# Nanobody mutants against ketosteroid isomerase

Target, ketosteroid isomerase: MTREEMDELFERHCAAEAANDVDAIMDTLAEDVEHDAVGDPQGTLRDPAAIAQRYRDLFDAISEDKMETVHRYYGEDFFVDESHWYGRATGTFLGIPGGNRPIDFRILHVCEIRDDKISRENVWLDTAAIMQQLTAPA

Starting nanobody, numbered sequentially along the chain: QLQLVESGGGLVQAGGSLRLSCTASGSINGAGWFRQGPGKEREFVAYIWWRDGITYYADSVKGRFTISRDNAKNTLYLQMNSLKSEDTAVYYCAALRGNFWFSNVWGKGTRVTVSS

All structures here were computed rather than measured, so every effect on binding is a prediction.

## 1. Tyr56Asn and Gly98Asn

The first mutant combined Tyr56Asn with Gly98Asn, and the predicted effect was strongly negative. Binder Tyr56, at the end of CDR2, had rested against target Met131, while Gly98 in CDR3 only grazed target Pro41 and Gln42. The mutant could not be placed reliably. Losing an aromatic ring beside methionine was a plausible cost, although the two changes were not separated.

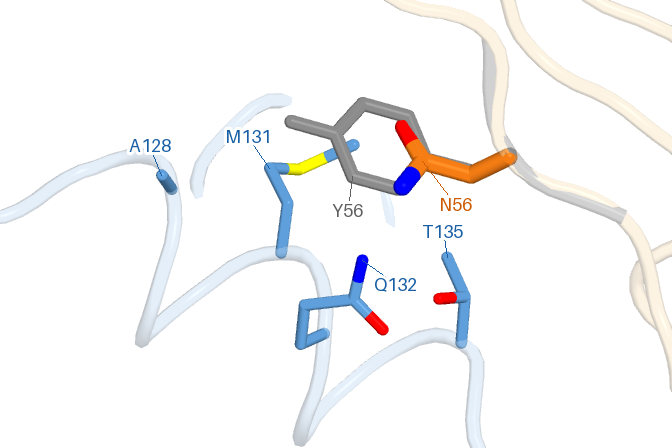
Tyr56Asn overlaid on the earlier pose, with the old side chain gray, the new one orange and target Ala128, Met131, Gln132 and Thr135 blue. Throughout, dashed lines are the polar contacts of just the one model drawn; the discussion ignores those that don't recur across predictions.

## 2. Tyr47Val

Tyr47Val was far inferior to the baseline by the score. At the start of CDR2, the tyrosine had lain against target Ile96 and Met131, and without it no convincing complex emerged. Valine is hydrophobic too, so the missing property was probably the ring's reach and breadth.

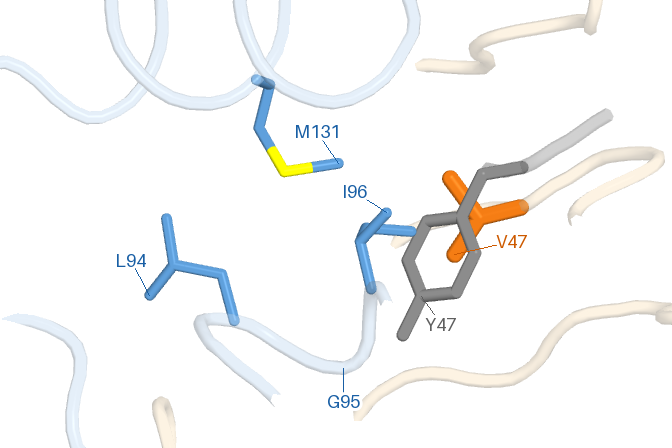
Tyr47Val beside target Leu94, Gly95, Ile96 and Met131.

## 3. Tyr56Asp and Leu96Phe

Together, Tyr56Asp and Leu96Phe were expected to reduce affinity sharply. One replaced the ring on target Met131 with a carboxylate, and the other enlarged a CDR3 residue that had just brushed target Gly95. The binding mode became uncertain, and either charge against a nonpolar surface or crowding could have been responsible.

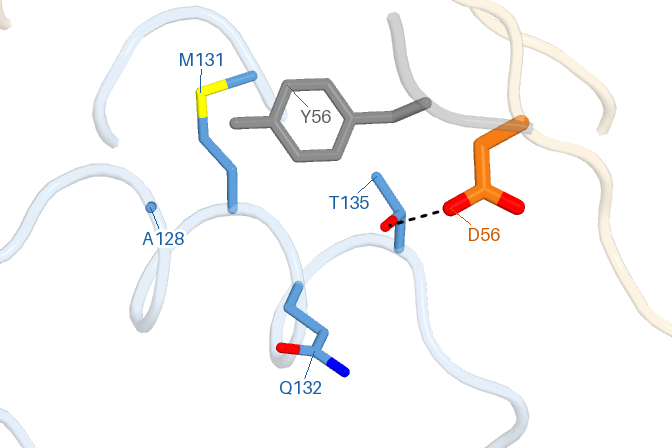
Tyr56Asp with target Ala128, Met131, Gln132 and Thr135.

## 4. Tyr56Leu and Asn99Asp

Pairing Tyr56Leu with Asn99Asp had a large negative predicted effect. Leucine offered target Met131 a nonpolar partner, but no flat face. Binder Asn99 had hydrogen-bonded to target Asp57, and aspartate would exchange that donor for a repelling charge. With no dependable model of the pair, neither explanation could be singled out.

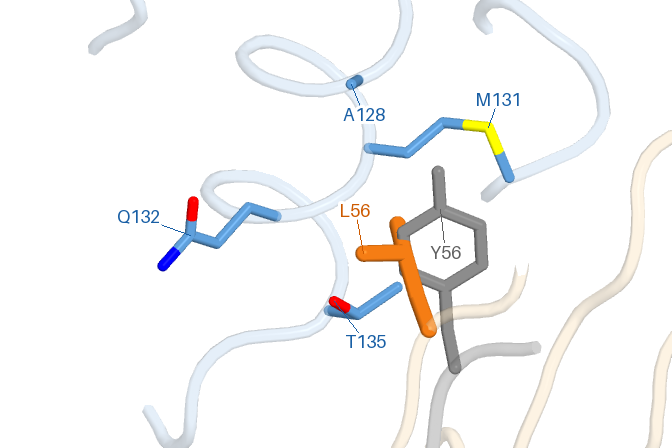
Tyr56Leu near target Ala128, Met131, Gln132 and Thr135.

## 5. Trp101Phe

By the score, Trp101Phe was inferior to the baseline. This CDR3 tryptophan had nestled against target Phe93, Leu94 and Leu125, with a main-chain hydrogen bond to Leu94. Phenylalanine gave no well-defined complex, which suggested that a smaller ring covered this hydrophobic patch inadequately.

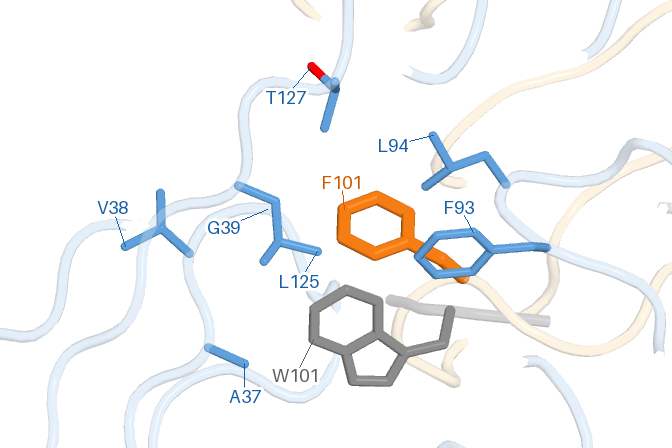
Trp101Phe among target residues including Gly39, Phe93, Leu94 and Leu125.

## 6. Asn29Leu and Asn104Leu

The mutant carrying Asn29Leu and Asn104Leu was expected to reduce affinity. Asn29 in CDR1 had contacted target Pro41, while Asn104 in CDR3 lay against target Gly95 and hydrogen-bonded to its backbone. A leucine side chain cannot make that bond, a possible cause, but the placement was unreliable and both changes came at once.

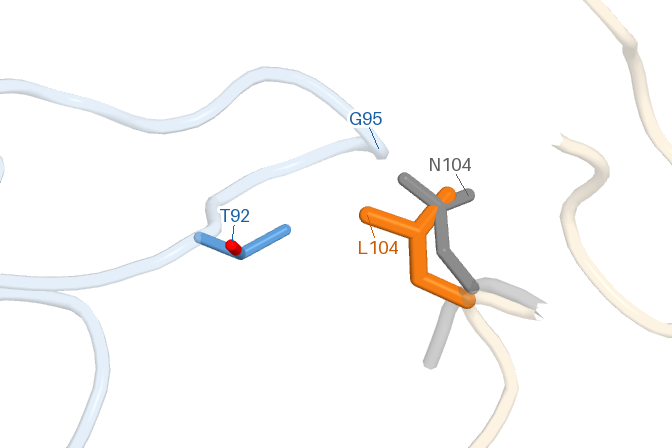
Asn104Leu superimposed on the earlier pose, beside target Thr92 and Gly95.

## 7. Tyr47Gly and Trp49Tyr

For Tyr47Gly with Trp49Tyr, the predicted effect was strongly negative. Glycine removed the side chain that had met target Ile96 and Met131, and tyrosine shrank the ring that had covered target Leu94. No trustworthy arrangement was found, consistent with the loss of too much hydrophobic surface from CDR2.

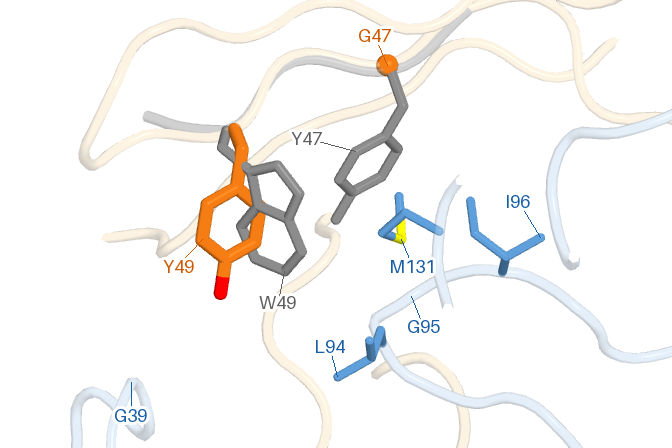
Trp49Tyr and Tyr47Gly overlaid on the earlier pose, near target Leu94, Gly95, Ile96 and Met131.

## 8. Trp101Leu

Trp101Leu had a negative predicted effect. The mutant had no settled position to compare with the indole's contacts on target Phe93, Leu94 and Leu125. As with phenylalanine, hydrophobicity alone seemed insufficient.

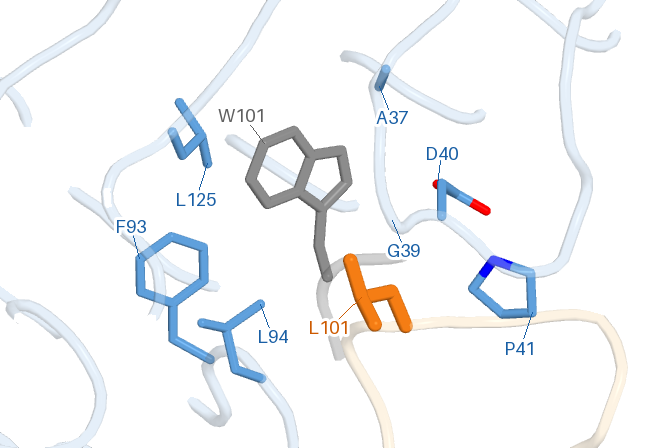
Trp101Leu with target residues including Pro41, Phe93, Leu94 and Leu125.

## 9. Trp101Ile

Trp101Ile was expected to reduce affinity greatly, leaving the starting design as the baseline. The indole on target Phe93, Leu94 and Leu125 was again missing. Isoleucine's beta branch may also have disturbed the backbone that bonded to target Leu94, though the model was too uncertain to show this.

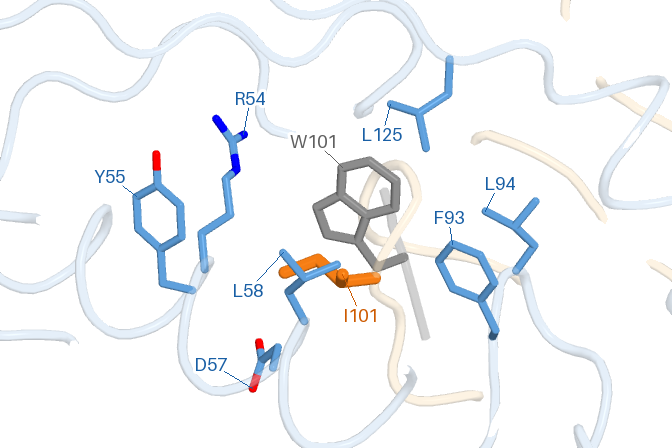
Trp101Ile with target residues including Asp57, Leu58, Phe93 and Leu94.

## 10. Gly98Asp

Gly98Asp was superior by the score and became the baseline. Glycine had skimmed target Pro41 and Gln42, whereas aspartate made no persistent target contact, and binder Phe34 lost its packing against target Ile96. These contacts did not explain the gain. Replacing glycine might have restrained CDR3, but that remained conjecture.

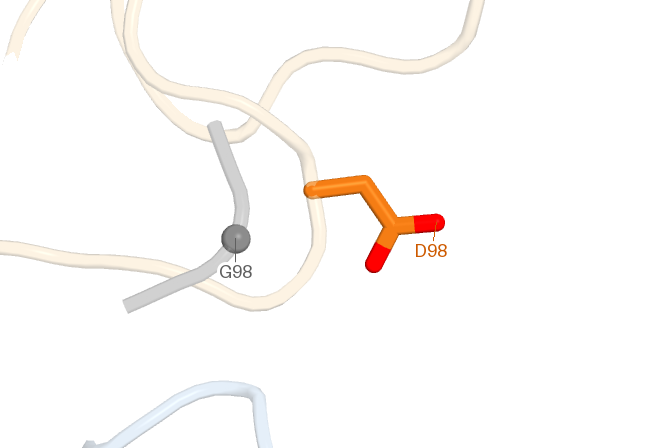
Gly98Asp with the old binder laid onto the new pose and no target residue close enough to draw.

## 11. Asn29Leu

On its own, Asn29Leu was expected to enhance affinity substantially, and it was carried forward. Both side chains contacted target Pro41, but leucine presumably suited the nonpolar ring better. Elsewhere, binder Trp49 gained packing against target Met131, binder Trp101 picked up its earlier contact with target Phe93, and binder Asn99 formed a backbone hydrogen bond with target Gln42. In hindsight, this pointed to Asn104Leu as the liability in mutant 6, although the baseline had since changed.

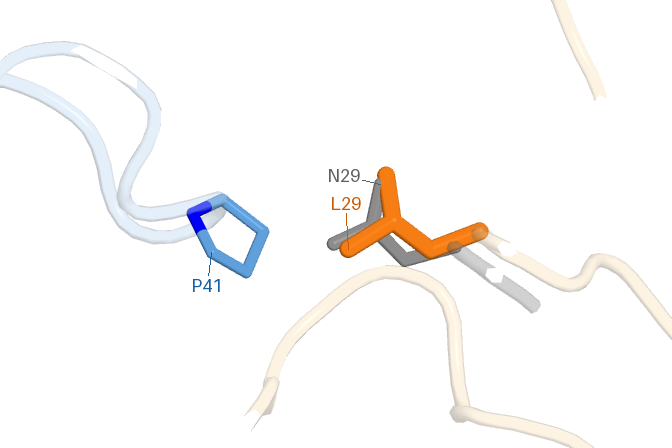
Asn29Leu beside target Pro41.

## 12. Phe102His and Asn104Leu

Combining Phe102His and Asn104Leu gave a mutant far inferior by the score. Binder Phe102 had bridged target Asp57, Leu58 and Ala61 on a helix and Phe93 on a loop. Histidine is smaller and more polar, and leucine again removed the side-chain bond to target Gly95. Either loss could have mattered, and no credible complex was available to distinguish them.

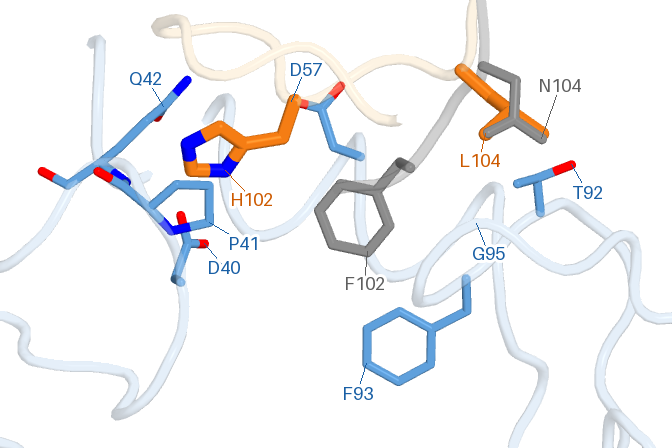
Phe102His and Asn104Leu overlaid on the earlier pose, with target residues including Asp57, Phe93 and Gly95.

## 13. Gly30Ala and Ser103Asp

The predicted effect of Gly30Ala with Ser103Asp was positive, and both entered the baseline. Binder position 30 had no stable target contact before or after, and position 103 still only grazed target Thr92. However, binder Phe102 gained a main-chain hydrogen bond with target Gly95, while binder Tyr47 lost its contact with that glycine. A subtle loop adjustment seemed likely, with neither change individually creditable.

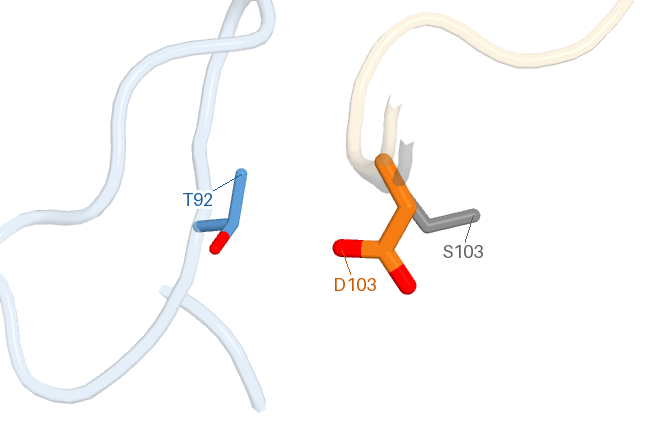
Ser103Asp next to target Thr92.

## 14. Tyr56Asn and Asp103Asn

Tyr56Asn plus Asp103Asn was expected to reduce affinity markedly. By now binder Tyr56 lay along target Met131, Gln132 and Thr135, a helical surface that asparagine could hardly span. The other change removed a charge at the fringe near target Thr92, and the mutant's orientation was unresolved. Every replacement of Tyr56 had fared badly, but always alongside another change.

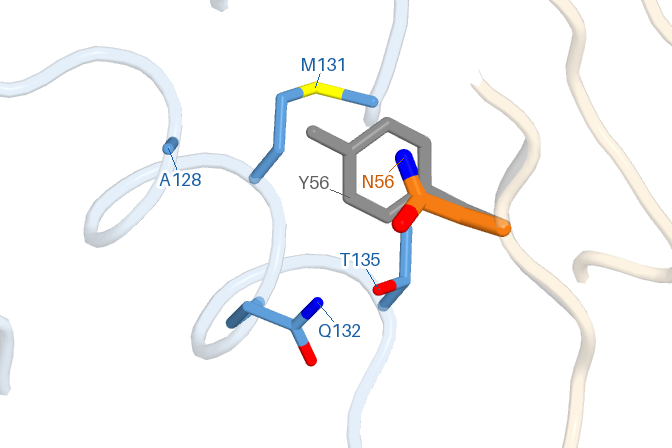
Tyr56Asn superimposed on the earlier pose, with target Ala128, Met131, Gln132 and Thr135.

## 15. Asp103Tyr

Asp103Tyr was far inferior by the score and was not kept. Tyrosine packed against target Thr92, which aspartate had scarcely reached, so the contacts did not account for the decline. Aspartate may have helped through its charge or the loop's conformation.

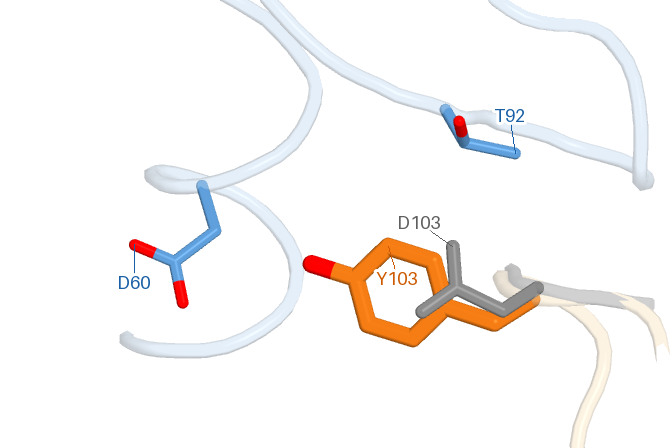
Asp103Tyr with target Asp60 and Thr92.

## The final design and the target's preferences

The best design was mutant 13, carrying Asn29Leu, Gly30Ala, Gly98Asp and Ser103Asp. It was far superior to the start by the score, with a confidently modelled interface.

Final sequence: QLQLVESGGGLVQAGGSLRLSCTASGSILAAGWFRQGPGKEREFVAYIWWRDGITYYADSVKGRFTISRDNAKNTLYLQMNSLKSEDTAVYYCAALRDNFWFDNVWGKGTRVTVSS

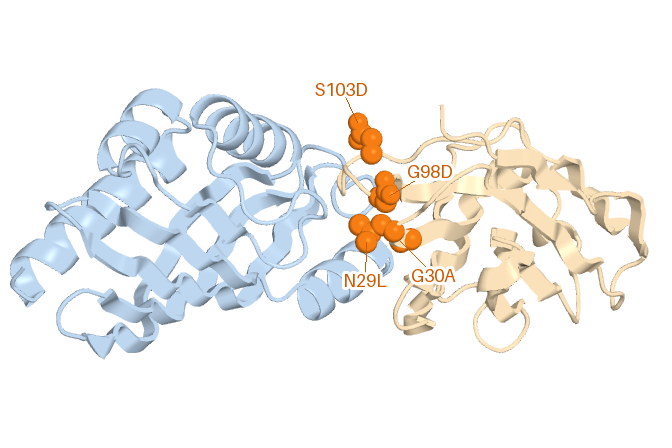
The whole final complex, with the target pale blue, the binder pale orange and side chains that differ from the start as orange spheres.

The predictions favored broad aromatic side chains around the target's Phe93 to Pro97 loop and neighboring helices. The clearest evidence was for binder Trp101, on target Phe93 and Leu94, and binder Tyr47, on target Ile96. Support for binder Trp49, Tyr56 and Phe102 came only from paired changes. The same target loop offered backbone hydrogen bonds, met by the main chain of binder residues 101 and 102 and by the Asn104 side chain.

Around that core, the predictions favored leucine at binder position 29 against target Pro41, aspartate at 98, and alanine at 30 together with aspartate at 103. They disfavored shrinking the interface aromatics, placing tyrosine at 103 despite its added contact, and, less certainly, giving up the hydrogen-bonding amide at 104.